# Mutational analysis of a nanobody designed against a BetR domain protein

The target was a BetR domain protein from Lactobacillales.

Target sequence: MDGRLLKAKIVIKGMKIEEFLTKANEYGKLDRSKYYRVLRGEDEFDRSEILTISKTLDLSDNEMLDIFFKQEVS

Starting nanobody, numbered sequentially along the chain: DVQLVESGGGLVQPGGSLRLSCAASGFTDNSYYMGWFRQAPGKEREFIGTIDWELGRLWYAVSEKGRFTISRDNSKNTLYLQMNSLRPEDTAVYYCARSRGIKSESYVDYWGQGTLVTVSS

In silico complex, binder last:
Amino acid sequence: MDGRLLKAKIVIKGMKIEEFLTKANEYGKLDRSKYYRVLRGEDEFDRSEILTISKTLDLSDNEMLDIFFKQEVS
Amino acid sequence: DVQLVESGGGLVQPGGSLRLSCAASGFTDNSYYMGWFRQAPGKEREFIGTIDWELGRLWYAVSEKGRFTISRDNSKNTLYLQMNSLRPEDTAVYYCARSRGIKSESYVDYWGQGTLVTVSS
């Protein structure tokens, strides 16, 4: 998961992290502690959390792949 | 209960093709990912690709781009892996998996028993 790219998308949408988390919880469930654990590399988002984040940020399919499924360049 | 049964493995020559099947049973919803992993002898199990069963969205490992195609038949509750241009390094046990995540094995809830693919002249 690319945490830098996720944070950049939040900024592009004009939100601070706390605003993003508040809005995300209108669409689904995204715990603040889970968010930071994932960004620290201590956990991963599950399917429902990925869909919630994607809805909140209006992510395209390619943006979801770039953020949540890091492609290796060969 | 949930069962995943792979089939279609076997011996194939380099450059050949195989289609693997994974018959799924015992599922009550479609809010999950279904995917393929493989494990070559003496190596770690590696992610091949996945499909969101509800939405149909696909993700592939970059290393498998263009040779492997994942598809499904919802009426048969069956996942497929079409493998083309096979190479000896594709020799592995291929696993079907139901997962709560895209690629991490830690999110896999159910594994099939695996089907062996051998690519050798």

All structures and effects described here were predicted by computer, and none was confirmed by experiment.

Mutant 1. The mutations p.Arg57Leu, p.Arg100Thr and p.Lys103Arg were made in the starting nanobody. In CDR2, Arg57 had formed a salt bridge with target Asp61 and rested against target Met64. In CDR3, Arg100 had shared a backbone hydrogen bond with target Arg47, while Lys103 had grazed target Phe69 and Lys70. Predicted affinity decreased, and the starting design remained the running best. The mutant could not be placed reliably on the target, so the cause was unclear, although leucine could not have preserved the salt bridge.

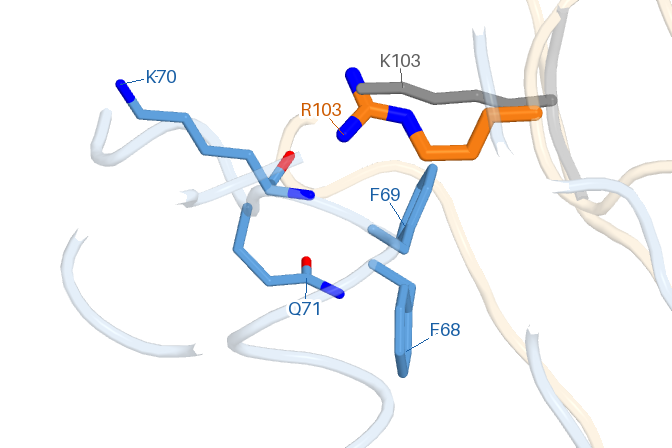
The mutation p.Lys103Arg overlaid on the earlier pose near target Phe69 and Lys70, with the old side chain gray, the new one orange and target residues blue. Throughout, dashed lines are the polar contacts of just the one model drawn; the text goes by what most predictions agree on, which may be fewer bonds.

Mutant 2. This mutant combined p.Tyr33Phe, p.Arg100Tyr and p.Tyr107Asn. Tyr33 in CDR1 had lain against target Arg47, the backbone partner of nanobody Arg100. Tyr107 in CDR3 had covered target Glu44 and Asp46, hydrogen-bonding to the backbone of the former. The combination was predicted to be harmful. No dependable binding arrangement emerged. Losing the large ring at position 107 was one possible cause, but it could not be separated from the other changes.

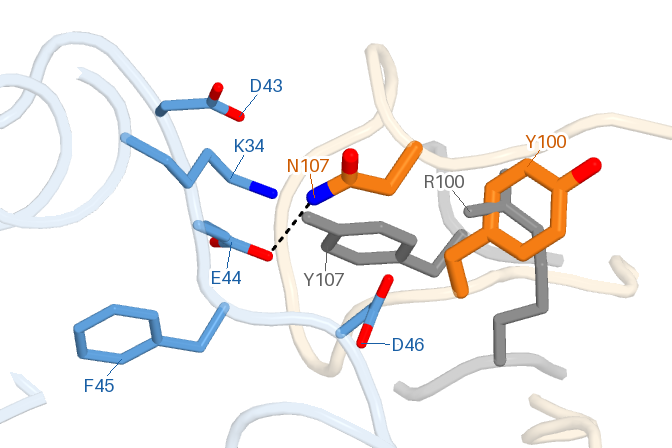
The mutations p.Tyr107Asn and p.Arg100Tyr, with target Lys34, Glu44 and Asp46.

Mutant 3. Here p.Ser31Phe replaced a CDR1 residue that had only brushed target Arg47, and p.Arg57Ser replaced the partner of target Asp61 and Met64. Predicted binding was weaker than for the running best. The mutant's position on the target was uncertain. Serine may have been too short to stand in for arginine, or the added bulk at position 31 may have interfered.

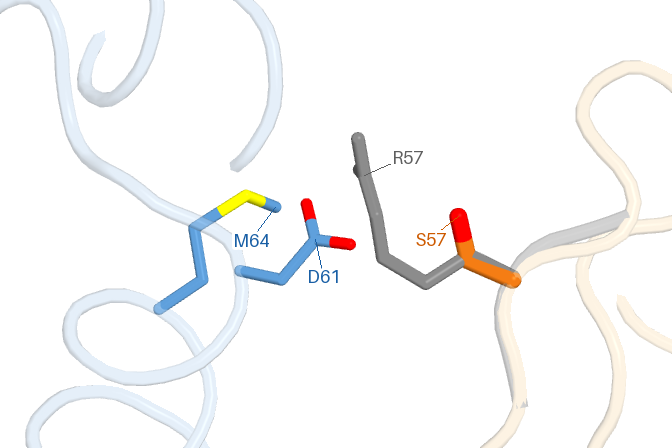
The mutation p.Arg57Ser overlaid on the earlier pose, beside target Asp61 and Met64.

Mutant 4. The mutations were p.Arg57Phe, p.Leu58Lys and p.Glu105Leu. Arg57 had engaged target Asp61 and Met64, its neighbor Leu58 had skimmed target Leu65, and Glu105 in CDR3 had made no lasting contact. Predicted affinity increased greatly, and all three mutations entered the running best. Phe57 lay against target Asp61, Met64, Leu65 and Phe69, whereas Lys58 only grazed target Phe69 and Leu105 found no steady partner. The nanobody also shifted: its Tyr33 reached target Phe69, and its Tyr60 backbone hydrogen-bonded to target Gln71. Meanwhile, its Phe47, Trp59 and Ile102 parted from target Phe69, Leu65 and Ile50, respectively. Covering a largely nonpolar helical surface with a ring was plausibly worth more than the salt bridge, although no single mutation could be credited.

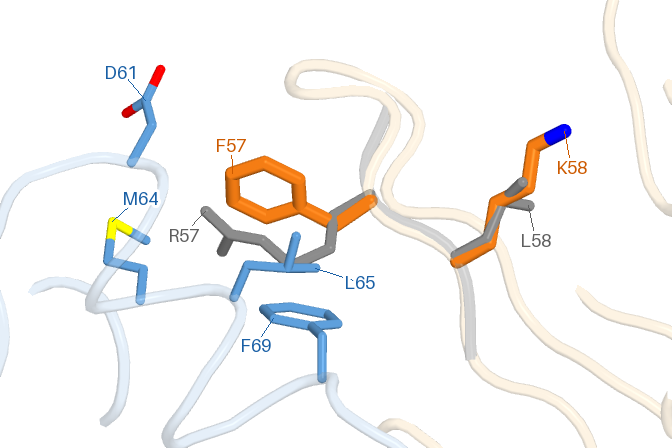
The mutations p.Arg57Phe and p.Leu58Lys near target Asp61, Met64, Leu65 and Phe69, with the earlier nanobody overlaid on the mutant's pose.

Mutant 5. Two CDR2 mutations, p.Asp52Gln and p.Phe57Ile, were made together. Asp52 had formed a salt bridge with target Arg47, and Phe57 had covered the target patch around Met64 and Leu65. The pair was predicted to be strongly deleterious, and no reliable complex was obtained. Glutamine lacks the charge that complements arginine, and isoleucine lacks a broad, flat face, so either change could have been responsible.

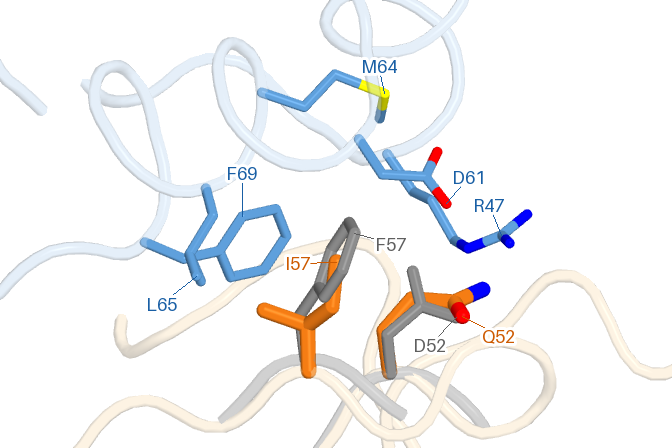
The mutations p.Phe57Ile and p.Asp52Gln overlaid on the earlier pose, with target Arg47, Met64, Leu65 and Phe69.

Mutant 6. This mutant carried p.Trp59Asn and p.Tyr107His. Trp59 in CDR2 had leaned on target Phe69 and Gln71. In the running best, Tyr107 had hydrogen-bonded to target Lys34, Asp43 and the Glu44 backbone while lying against target Glu44 and Asp46. Predicted affinity decreased. Asn59 exchanged its predecessor's packing for a hydrogen bond to the backbone of target Phe69. His107 kept the tyrosine's packing but none of its hydrogen bonds, suggesting that the shorter side chain could not reach those polar partners.

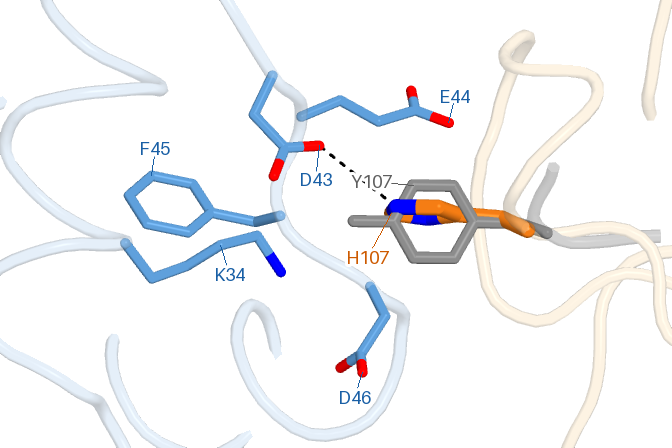
The mutation p.Tyr107His among target Lys34, Asp43, Glu44 and Asp46.

Mutant 7. The mutation p.Tyr32Glu was paired with p.Lys103Asn. Tyr32 in CDR1 had made only glancing contact with target Arg47, and the Lys103 backbone had hydrogen-bonded to target Glu44. Predicted binding was much weaker, and the mutant had no well-defined placement. Because neither original side chain had made substantial contact, the interface did not explain so large an effect.

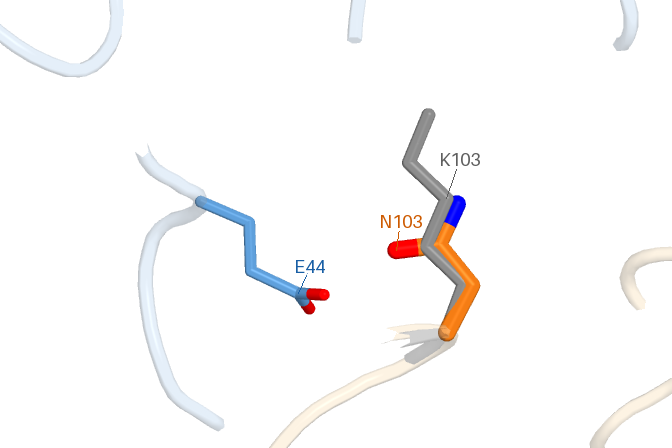
The mutation p.Lys103Asn overlaid on the earlier pose, next to target Glu44.

Mutant 8. With p.Asp52Ser and p.Tyr107Met, the changes fell on a salt-bridge partner of target Arg47 and on the residue that had bonded to target Lys34, Asp43 and Glu44. A large decrease in predicted affinity followed. New contacts could not be assigned with confidence. Serine carries no charge and methionine has no hydroxyl group, so two polar attachments were probably compromised at once.

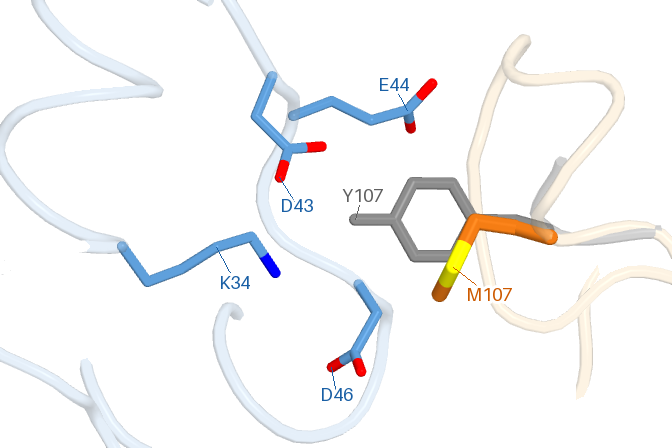
The mutation p.Tyr107Met overlaid on the earlier pose, with target Lys34, Asp43, Glu44 and Asp46.

Mutant 9. The mutations p.Phe57Trp, p.Trp59Tyr and p.Ile102Phe altered three residues that had all touched target Phe69. Trp59 had also met target Gln71, and the backbone of Ile102 in CDR3 had bonded to target Glu44. The set was predicted to be very harmful. Trp57 and Phe102 retained their predecessors' partners, while Tyr59 kept target Gln71 but lost target Phe69. These modest differences did not account for the result, though the larger side chains at 57 and 102 may have fitted less well.

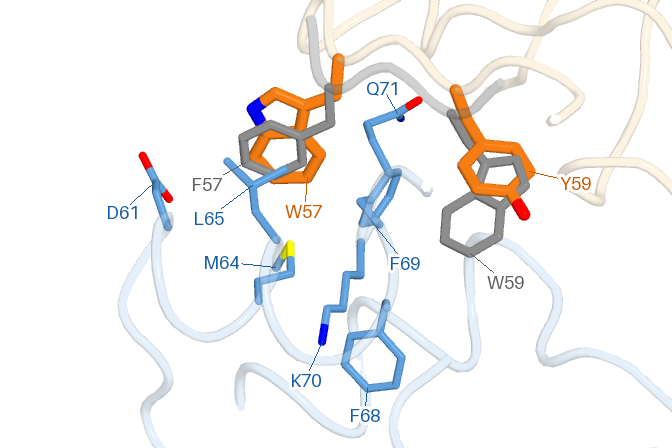
The mutations p.Phe57Trp and p.Trp59Tyr, with target Met64, Leu65, Phe69 and Gln71.

Mutant 10. This mutant joined p.Glu54Leu, p.Ile102Leu and p.Lys103Ser. Glu54 in CDR2 had formed a salt bridge with target Arg47. Ile102 and Lys103 had both bonded to target Glu44 through their backbones, with Ile102 also touching target Phe69. Predicted affinity decreased sharply. Leu102 preserved the earlier contacts, but Leu54 scarcely reached target Arg47, and Ser103 lost the hydrogen bond. The missing charge pair and a looser hold by CDR3 were the likeliest explanations.

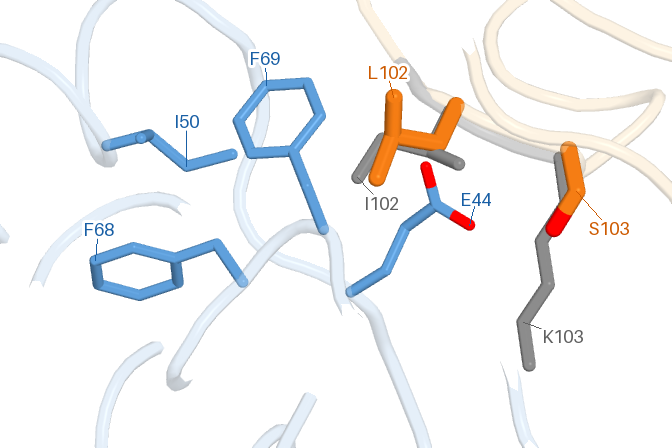
The mutations p.Ile102Leu and p.Lys103Ser near target Glu44, Ile50 and Phe69.

Mutant 11. The mutations were p.Tyr33Phe and p.Trp59Gln. Tyr33 had rested against target Arg47 and Phe69, and Trp59 against target Phe69 and Gln71. The pair was predicted to be beneficial and was carried into the running best. Phe33 kept both partners, suggesting that the hydroxyl group was dispensable. Gln59 still touched target Phe69 and now hydrogen-bonded to its backbone, while Val62 of the nanobody framework met target Gln71. The new bond may have helped; Asn59 had formed one too in mutant 6, where the loss of Tyr107 could have masked any benefit.

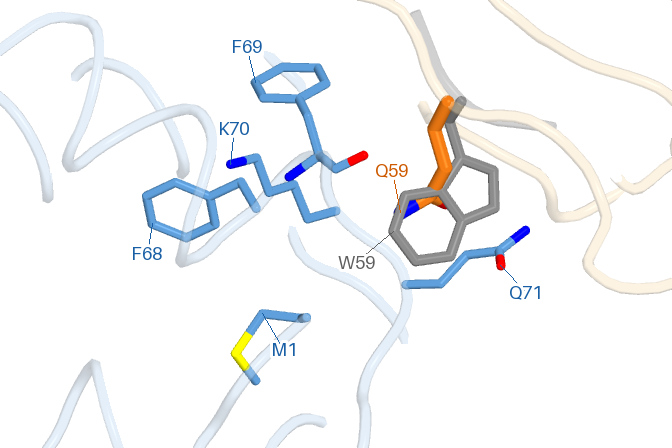
The mutation p.Trp59Gln beside target Phe68, Phe69, Lys70 and Gln71.

Mutant 12. The same positions were changed again, by p.Phe33Asp and p.Gln59Val. Phe33 had contacted target Arg47 and Phe69, and Gln59 had bonded to the latter's backbone. Predicted binding was far weaker, with no trustworthy model of the complex. A valine side chain cannot form hydrogen bonds, and aspartate puts a charge in place of a nonpolar ring, so both may have been poor neighbors for target Phe69.

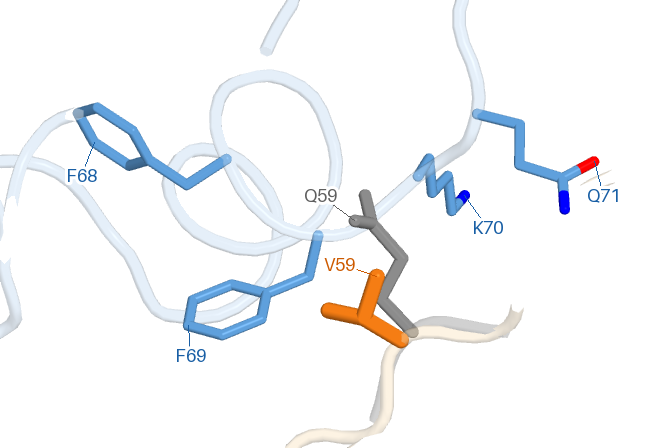
The mutation p.Gln59Val overlaid on the earlier pose, near target Phe69 and Gln71.

Mutant 13. Here p.Phe33Asp was combined with p.Lys58Val. The Phe33 ring had lain on target Arg47 and Phe69, whereas Lys58 had made only marginal contact with target Phe69. Predicted affinity again decreased greatly, and the binding geometry was unresolved. Since Gln59 was intact this time, suspicion fell on the mutation shared with mutant 12. Position 33 apparently needed a ring more than a negative charge, despite the nearby target arginine.

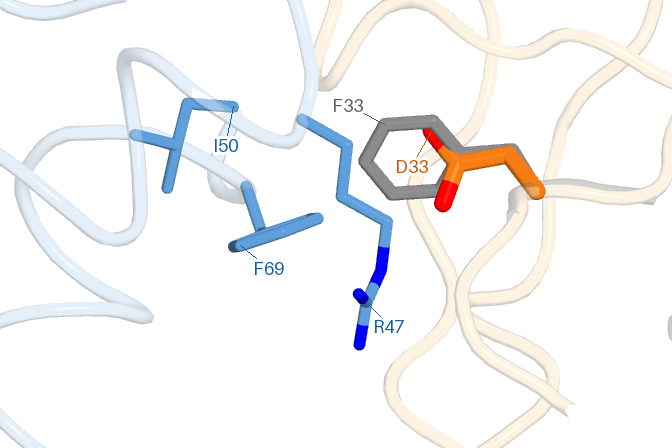
The mutation p.Phe33Asp overlaid on the earlier pose, with target Arg47, Ile50 and Phe69.

Mutant 14. The mutations p.Phe57Arg and p.Leu105Glu restored two starting residues. Phe57 had spanned target Asp61, Met64, Leu65 and Phe69, while Leu105 had lacked a steady partner. The reversion was predicted to be highly deleterious. Arg57 regained its salt bridge with target Asp61 and touched the other three residues, but the bond between nanobody Tyr60 and target Gln71 disappeared. Glu105 made no lasting contact. The result supported a preference for phenylalanine over a charged residue at 57, although an indirect effect of position 105 could not be excluded.

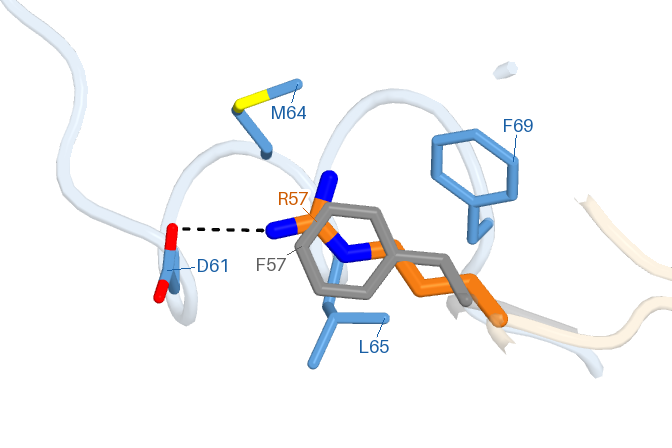
The mutation p.Phe57Arg against target Asp61, Met64, Leu65 and Phe69.

Mutant 15. This mutant carried p.Asp52Tyr and p.Gln59Val. Asp52 had paired with target Arg47, and Gln59 had touched target Phe69 and bonded to its backbone. Much weaker binding was predicted. Both new side chains lay against target Phe69, but neither polar interaction survived. Nanobody Glu54 also lost its salt bridge with target Arg47, and nanobody Phe57 and Val62 withdrew from target Met64 and Gln71, respectively. A new backbone hydrogen bond from nanobody Ser31 to target Arg47, and packing of nanobody Leu55 against target Asp61 and Met64, apparently could not compensate.

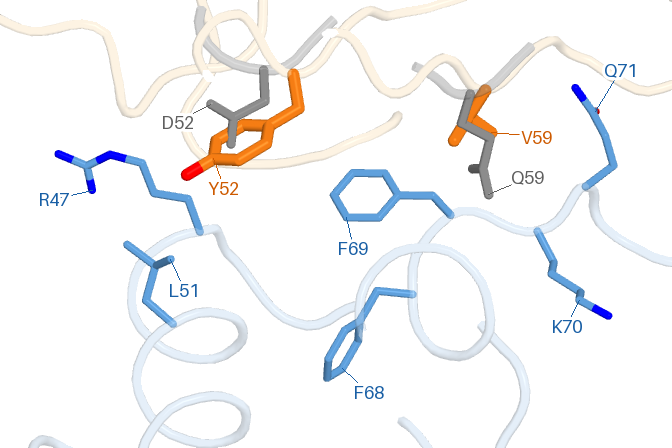
The mutations p.Gln59Val and p.Asp52Tyr, with target Arg47, Leu51, Phe69 and Gln71.

Mutant 16. The mutation p.Phe57Tyr added a hydroxyl group to the ring on the target's helical patch, and p.Tyr107Asn shortened the partner of target Lys34, Asp43, Glu44 and Asp46. Together they were predicted to be harmful. Tyr57 kept the nonpolar contacts but lost target Asp61, and Asn107 made only a hydrogen bond to target Glu44. Nanobody Gln59 and Val62 also separated from target Phe69 and Gln71. As in mutant 6, reduced reach at position 107 probably contributed.

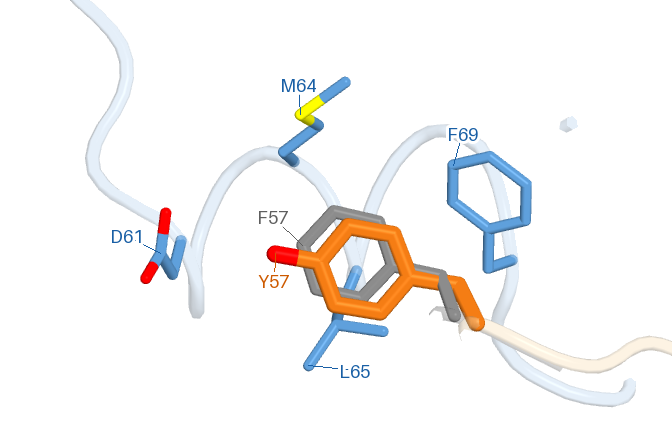
The mutation p.Phe57Tyr beside target Asp61, Met64, Leu65 and Phe69.

Mutant 17. The mutations were p.Lys58Leu, a return to the starting residue, and p.Gln59Ser. Lys58 had brushed target Phe69, while Gln59 had both leaned on that residue and bonded to its backbone. Predicted affinity increased, and this mutant became the running best. Leu58 remained peripheral, and Ser59 kept the hydrogen bond without the packing, while nanobody Tyr60 lost its bond to target Gln71. The contacts alone did not explain the gain, though a short serine may give up less flexibility than glutamine in forming the same bond.

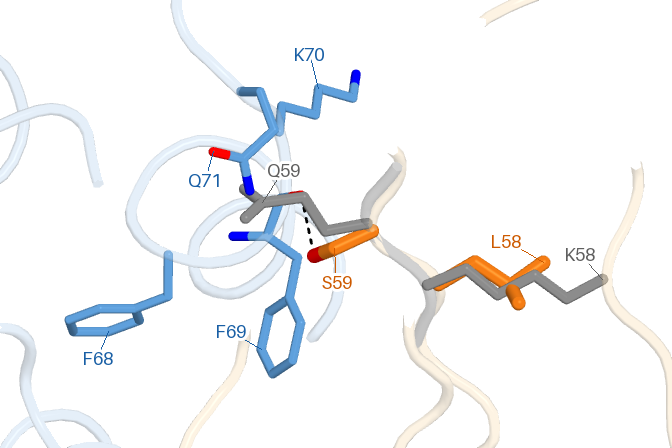
The mutations p.Gln59Ser and p.Lys58Leu near target Phe68, Phe69, Lys70 and Gln71.

Mutant 17 was the best design overall, with a confidently modelled interface and far stronger predicted binding than the starting nanobody. Its net mutations were p.Tyr33Phe, p.Arg57Phe, p.Trp59Ser and p.Glu105Leu.

Final nanobody sequence: DVQLVESGGGLVQPGGSLRLSCAASGFTDNSYFMGWFRQAPGKEREFIGTIDWELGFLSYAVSEKGRFTISRDNSKNTLYLQMNSLRPEDTAVYYCARSRGIKSLSYVDYWGQGTLVTVSS

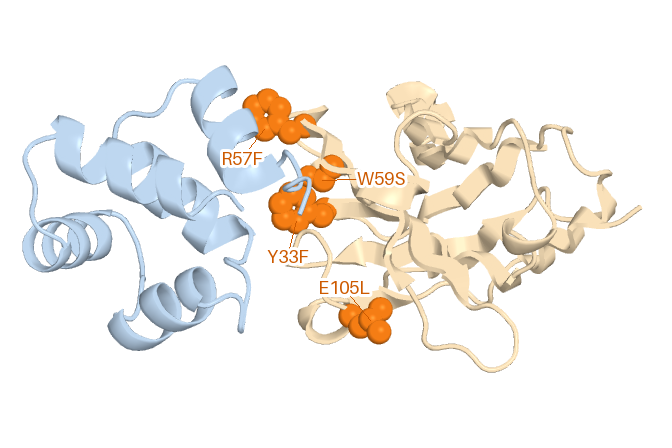
The whole final complex, with the target pale blue, the nanobody pale orange and the side chains that differ from the start as orange spheres.

On the target's helical patch of Met64, Leu65 and Phe69, the predictions favored nonpolar side chains of the appropriate size. Nanobody Phe57 covered the patch, while a ring at position 33 and isoleucine at 102 also met target Phe69. At nanobody position 59, they favored a polar residue, such as serine or glutamine, that could hydrogen-bond to the target backbone. Leu105 was retained but had no evident role at the interface.

Elsewhere, the predictions favored keeping the polar attachments. The acidic nanobody residues Asp52 and Glu54 paired with target Arg47, whose backbone bonded to that of nanobody Arg100. The CDR3 backbone from 102 to 104 held target Glu44, and nanobody Tyr107 reached target Lys34, Asp43, Glu44 and Asp46. The predictions disfavored mutants that removed either acid, replaced Tyr107, put aspartate at 33 or valine at 59, or exchanged Phe57 even for another aromatic residue. Because every mutant carried several mutations, each of these preferences remained an inference from combinations.